# Side-chain replacements in a minibinder for dihydrofolate reductase

## The starting design and its pose

The target is a bacterial dihydrofolate reductase, and the binder is an 85-residue miniprotein. Nothing here was tested at the bench: all structures and effects on binding are computed.

Target sequence: MSVTIVVAIGDNGVIGRDGALPWPPTGDLSHFKALTMGHPMVMGRATFESIGRPLPGRTSIVLTRDAGWSAGGVEVAHDLESALAAAATLDDEVFLIGGAQVYAAALAAGSVDRMVVTRVHQSPDGDAWFPDVDWSRWPETSREAHDGFDIVTHDRT

Starting binder sequence: SLKRRQKAAIYAALFEEARPYREEARAEMYRINAKYYGPNGYERGPAGDSPRDRRARRELAENDRKLRAKLRKITARYVKKLRAL

Computed backbone of the complex, before any changes:
Amino acid sequence: MSVTIVVAIGDNGVIGRDGALPWPPTGDLSHFKALTMGHPMVMGRATFESIGRPLPGRTSIVLTRDAGWSAGGVEVAHDLESALAAAATLDDEVFLIGGAQVYAAALAAGSVDRMVVTRVHQSPDGDAWFPDVDWSRWPETSREAHDGFDIVTHDRT
Amino acid sequence: SLKRRQKAAIYAALFEEARPYREEARAEMYRINAKYYGPNGYERGPAGDSPRDRRARRELAENDRKLRAKLRKITARYVKKLRAL
């Protein structure tokens, strides 16, 4: 099973503000949809609540420590290994779509194979940051330039 | 690394053990969609909020609940293997 991070990151490392993206829609949502369609997505509860509903055509797996939490159409997991195992029952590719704690846990566990990063050419204020990464271990394997952002794929060496 | 290869093998085994249940659920989804939307609609499913769409969604949700229950049993065994690495 391949584990791919999908994330938009500002030049200052910011990924979020008040539970939402810190920039207006950048036009990368169609790329996000095309990339993730038909595949399971693992996310934190805050990310799920920001989206507001399960996204069509993609299984939502929500990682939370709250044993009593549930939502219609959502698979719930209480640790990363259970979330990734649930994803593996469905597909051989899973996407991690945030937030910062999910990214950090997956990177620390050595579970990530690929990162698809929208590098937004802004440095906004925020309250959530992407974890520190030794990018020398994650060489760039592709780049698509767009107006105001680049979509960059990083693979583990 | 050896641990990464061991994890990959466990995930592959989990995916393969789950395959017949995924196939059963997909076939049932196609049957439900064709029941409500005809043979040309078997992948399309409900798009609105008509009484027919609501009935289709209830059957699709029940199919999904049955699949998830089966997958949780399989997942529990494989999580033990992952934690032992």

The binder lays two helices against a target helix and its neighbouring loops. On binder helix 1, Y11, L14, F15 and A18 pack along a patch formed by target M1, L84, A85 and A88 through D91. Binder R22 hydrogen-bonds to the backbone of target T89. Binder R4 does the same with target G110 and forms a salt bridge with D113, despite lying against the like-charged R156.

On binder helix 2, L71 and T75 rest on target T89 and A85, respectively. Binder R68 and R72 pair with target E75, and binder R83 with target D79 and E81.

Each candidate is built from, and compared with, the incumbent, meaning the best design so far.

## Helix 2 and the target's acidic residues

A18Q+R68M+R72K ranks far worse than the starting design. No reliable pose emerges, so its contacts are unknown. Methionine cannot keep the salt bridge from R68 to target E75, and glutamine may crowd target T89 where alanine fitted, but these effects cannot be separated.

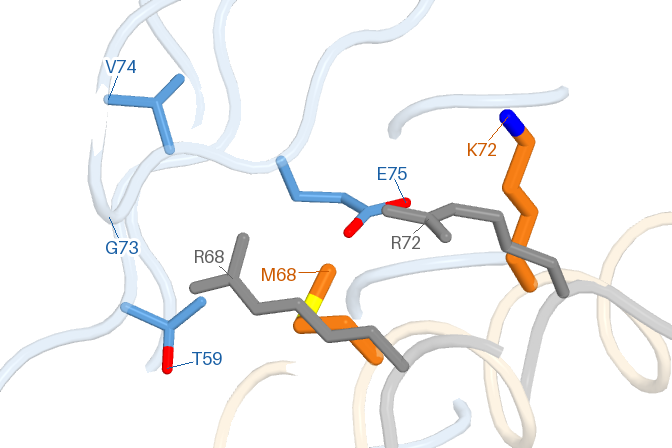
R68M and R72K, overlaid on the earlier pose near target T59, G73, V74 and E75, with old side chains gray, new ones orange and target residues blue. Throughout, dashed lines are the polar contacts of just the one model drawn; the discussion ignores those that don't recur across predictions.

With V79R+L82V+R83T, the modelled interface deteriorates sharply. Binder R79 reaches target D79 where valine only grazed the surface, and binder V82 packs against target E81. Threonine, however, gives up the salt bridges R83 made to target D79 and E81. Moving the positive charge one turn along the helix apparently does not compensate.

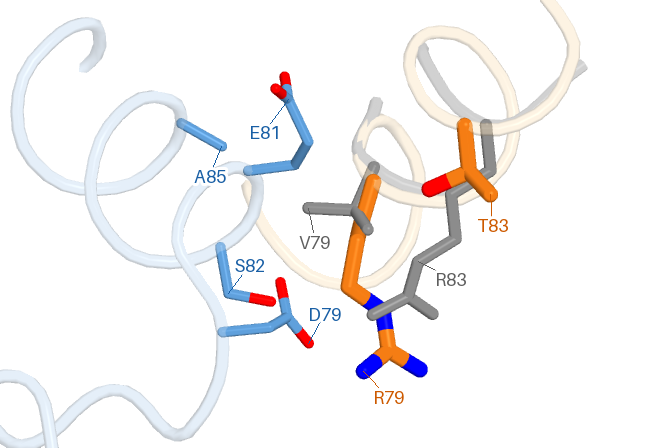
V79R and R83T beside target D79, E81, S82 and A85.

Y42H+A47S+R83K is a better predicted binder and becomes the incumbent. Binder K83 keeps the salt bridge to target D79 but now only packs against E81, while binder K7 gains a hydrogen bond to the backbone of target A109. The two loop positions have no lasting target contact before or after. The new bond may help, though no single replacement can be credited.

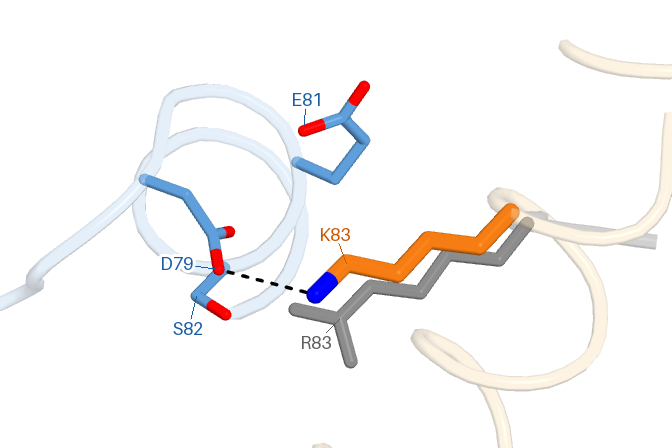
R83K with target D79, E81 and S82.

## Helix 1 and the target backbone

Predicted affinity is lower for K7R+R22F. Binder R7 bonds to the backbones of target A109 and G110, but binder R4 loses its own bond to G110. Binder F22 packs on target T89 and L90 without arginine's hydrogen bond to the T89 backbone, and binder L14 and F15 lose contact with target A88 and L90, respectively. Aromatic packing seems a poor exchange for that bond.

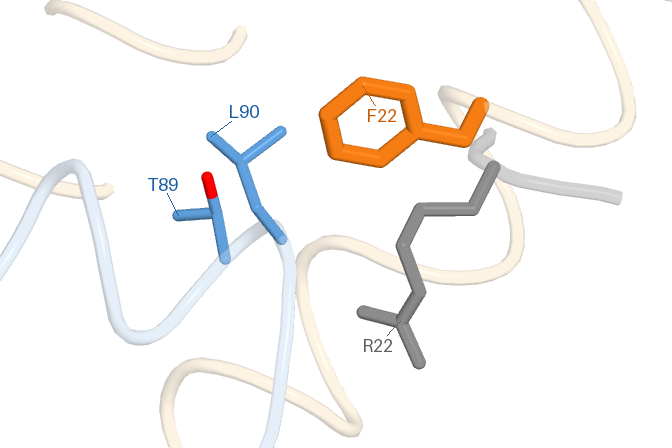
R22F next to target T89 and L90.

L14I+R22Y also ranks worse. Isoleucine covers the same target residues as leucine: A85, A88 and T89. Tyrosine hydrogen-bonds to target T89, although arginine's backbone bond is gone. The links from binder R4 to target G110 and from binder R72 to target E75 disappear too, suggesting a small shift across the interface.

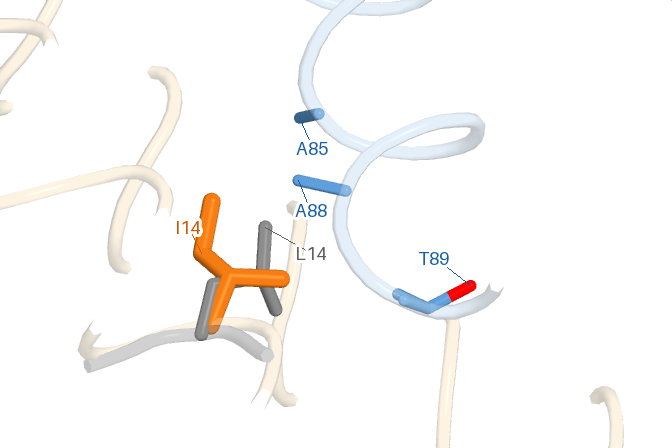
L14I against target A85, A88 and T89.

R4E+R22K+L71M is predicted to destabilize the complex severely. The binder finds no dependable placement. Glutamate removes the partner of target D113 and brings a negative charge toward it, which may outweigh any attraction to target R156. The replacements at binder R22 and L71, both previously touching target T89 and L90, could also contribute.

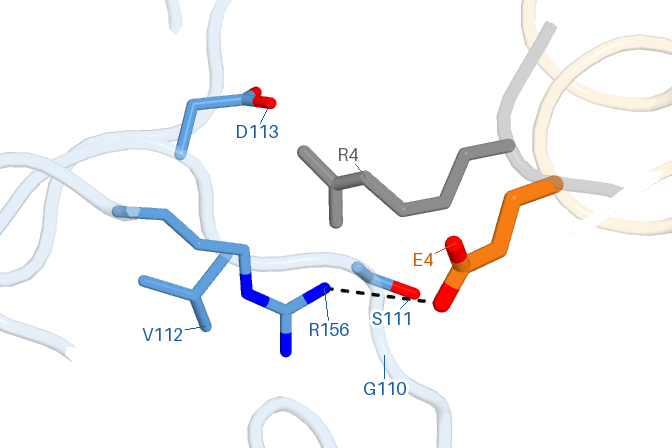
R4E near target G110, D113 and R156.

## The end of helix 2 and positions outside the contact surface

E23R+P39K+K83R yields a poorer predicted binder. Binder positions 23 and 39 stay clear of the target. Arginine at binder position 83 restores the salt bridge to target E81, but binder K7 loses its bond to the target A109 backbone. An extra salt bridge therefore does not guarantee a better rank.

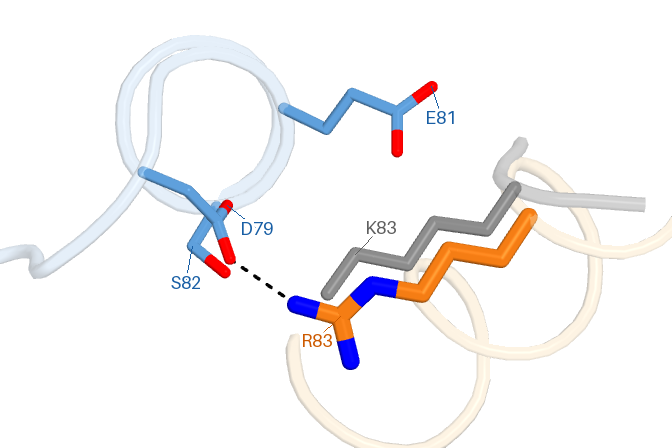
K83R facing target D79, E81 and S82.

The modelled interface improves with A25S+K73P+A76P, which takes over as the incumbent. None of these positions touches the target consistently, before or after. Binder R68 adds packing on target E75, and binder F15 loses it on target L90. Prolines usually disturb a helix and might reshape helix 2, but the contacts do not explain the gain.

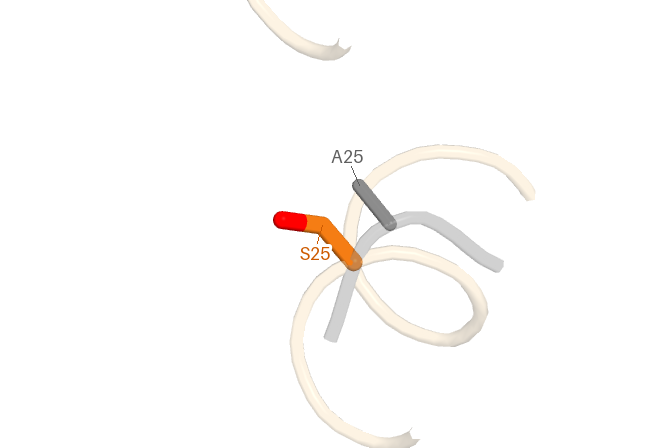
A25S, with no target residue near enough to be drawn.

## The central packing surface

Y11L+R22L+R72Y has much lower predicted affinity. Binder L11 still meets target M1, L84 and A88, and binder L22 packs on target T89 and L90. However, the bond to the T89 backbone is lost, and binder Y72 lets go of target E75. Although binder F15 gains packing, L71 and V79 each lose some. The missing polar contacts are a plausible cause.

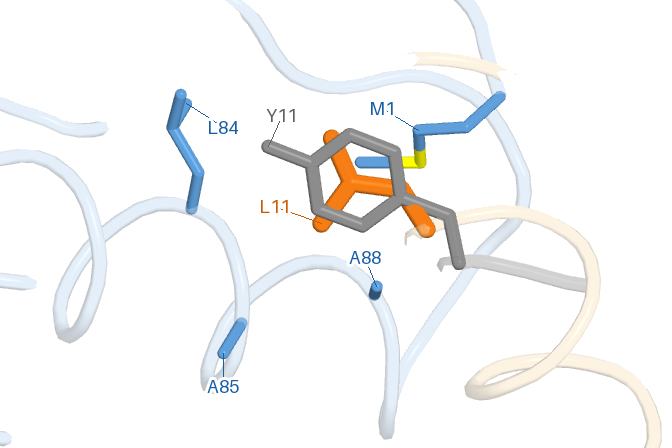
Y11L among target M1, L84, A85 and A88.

F15R+S25A+P76A ranks well below the incumbent. Binder R15 packs on target D92 instead of phenylalanine's D91, forming no salt bridge. Binder R68 gains a bond to the target V74 backbone, but K7 loses its bond to target A109 and L71 its contact with target L90. S25A and P76A reverse earlier replacements away from the target, so arginine cannot be blamed alone.

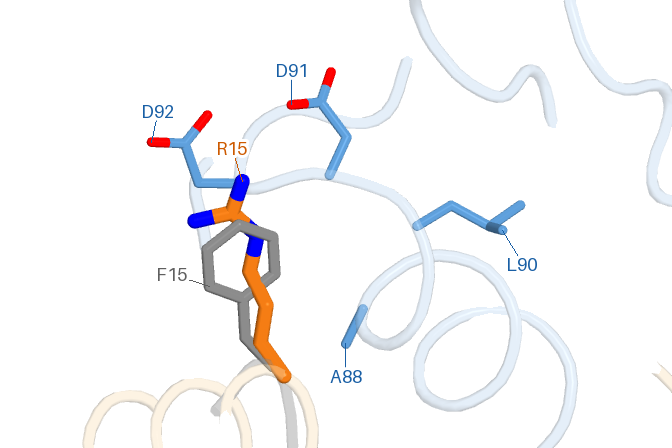
F15R near target A88, L90, D91 and D92.

For K7H+Y11F+R68Q, the modelled interface deteriorates. Binder F11 preserves tyrosine's packing partners, whereas H7 only brushes target A109, losing the hydrogen bond. Binder Q68 hydrogen-bonds to target E75 in place of a salt bridge, and the bridge from binder R72 vanishes as well. Leaving E75 without a charged partner probably matters.

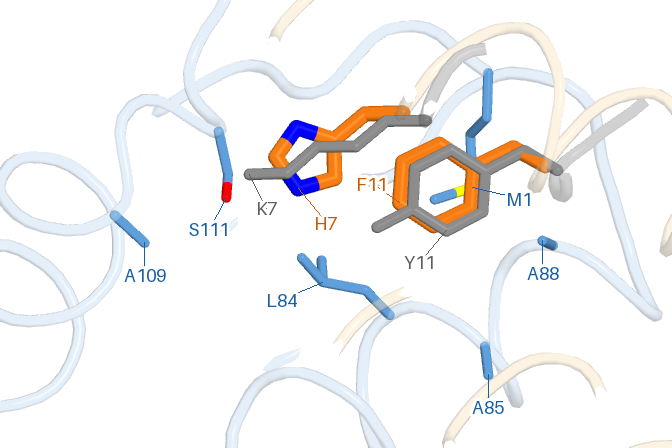
Y11F and K7H with target M1, L84, A88 and A109.

A18I+L67I is a far poorer predicted binder. Its pose is too uncertain to read. Binder A18 sat directly against target T89, while L67 hardly reached target L90. A bulky, branched side chain may not fit at position 18, though that remains an inference.

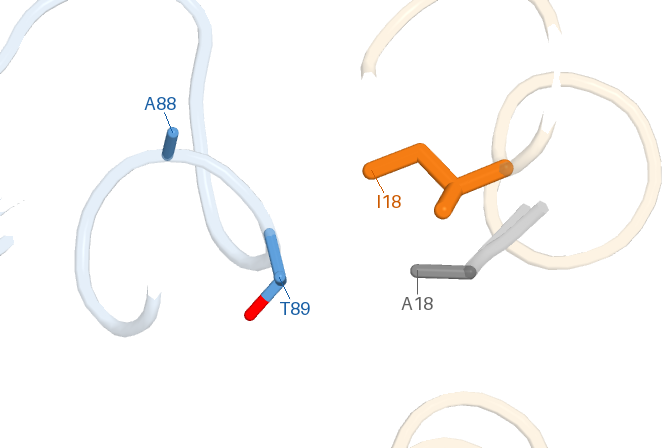
A18I beside target A88 and T89.

## The periphery and the charged edges

Q6R+I74L ranks better and is carried forward as the incumbent. Neither binder position has a stable target contact in either form, and the other contacts are unchanged, so they offer no explanation. Added positive charge near an acidic surface, or leucine's greater preference for helices, might contribute.

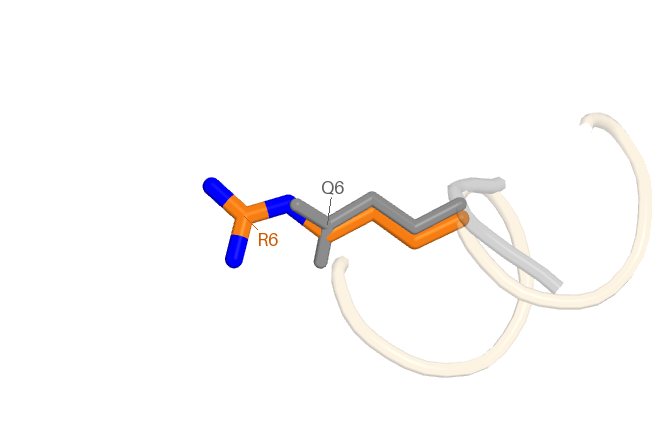
Q6R, which has no target residue close enough to show.

Predicted affinity falls steeply with L67A+R68Q+K83F. Binder Q68 still lies against target E75, and binder F83 against target D79 and E81, but neither can form a salt bridge. Binder A67 and L71 both lose touch with target L90. The result suggests that these acidic residues need opposing charge as well as coverage.

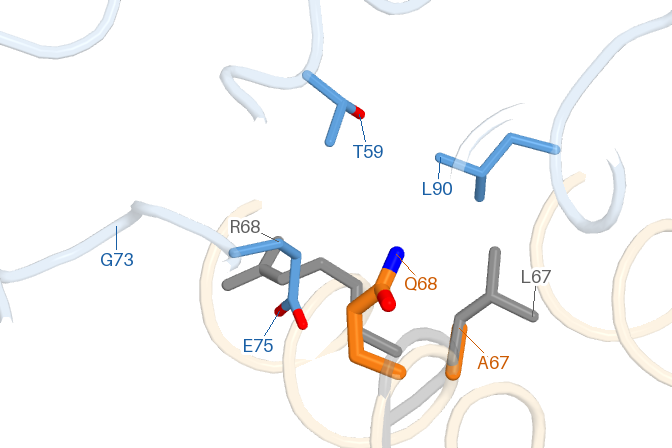
R68Q and L67A near target T59, G73, E75 and L90.

R4D+A18S+V79H is predicted to destabilize the complex greatly. No trustworthy pose is obtained. Aspartate, like glutamate before it, would set a negative charge near target D113. Serine adds polarity against target T89, and histidine displaces a valine that packed on target E81 and S82. Their individual effects are unresolved.

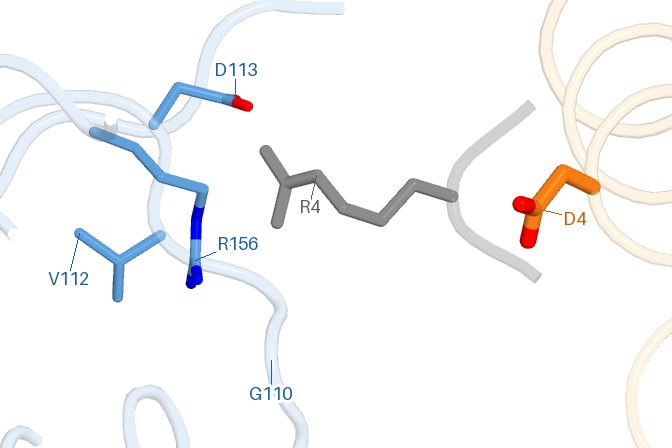
R4D, overlaid on the earlier pose near target G110, V112, D113 and R156.

## What the target favors

The best design carries Q6R+A25S+Y42H+A47S+K73P+I74L+A76P+R83K. It ranks far better than the start, and its interface is predicted with confidence.

Final binder sequence: SLKRRRKAAIYAALFEEARPYREESRAEMYRINAKYYGPNGHERGPSGDSPRDRRARRELAENDRKLRAKLRPLTPRYVKKLKAL

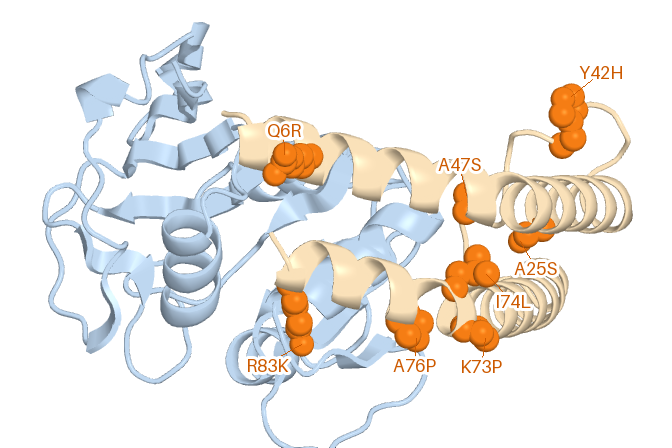
The final complex, with the target pale blue, the binder pale orange and side chains that differ from the start as orange spheres.

Of these replacements, only R83K contacts the target directly. Every candidate changes several residues, so preferences at individual positions remain inferences.

The predictions favor a largely nonpolar centre. Binder Y11, L14, F15, A18, L71 and T75 cover target M1, L84, A85 and A88 through D91, while binder V79 and L82 pack against target E81. Alanine appears best kept at binder position 18, since candidates with glutamine, isoleucine or even the small serine all lack a reliable pose.

Around that centre, the predictions favor long, positively charged side chains: binder R4 for target D113 and the G110 backbone, K7 for the target A109 backbone, R22 for the target T89 backbone, R68 and R72 for target E75, and K83 for target D79. They argue against acidic residues at binder position 4, against neutralizing binder positions 68, 72 or 83, and against trading the backbone hydrogen bond of binder R22 for hydrophobic packing.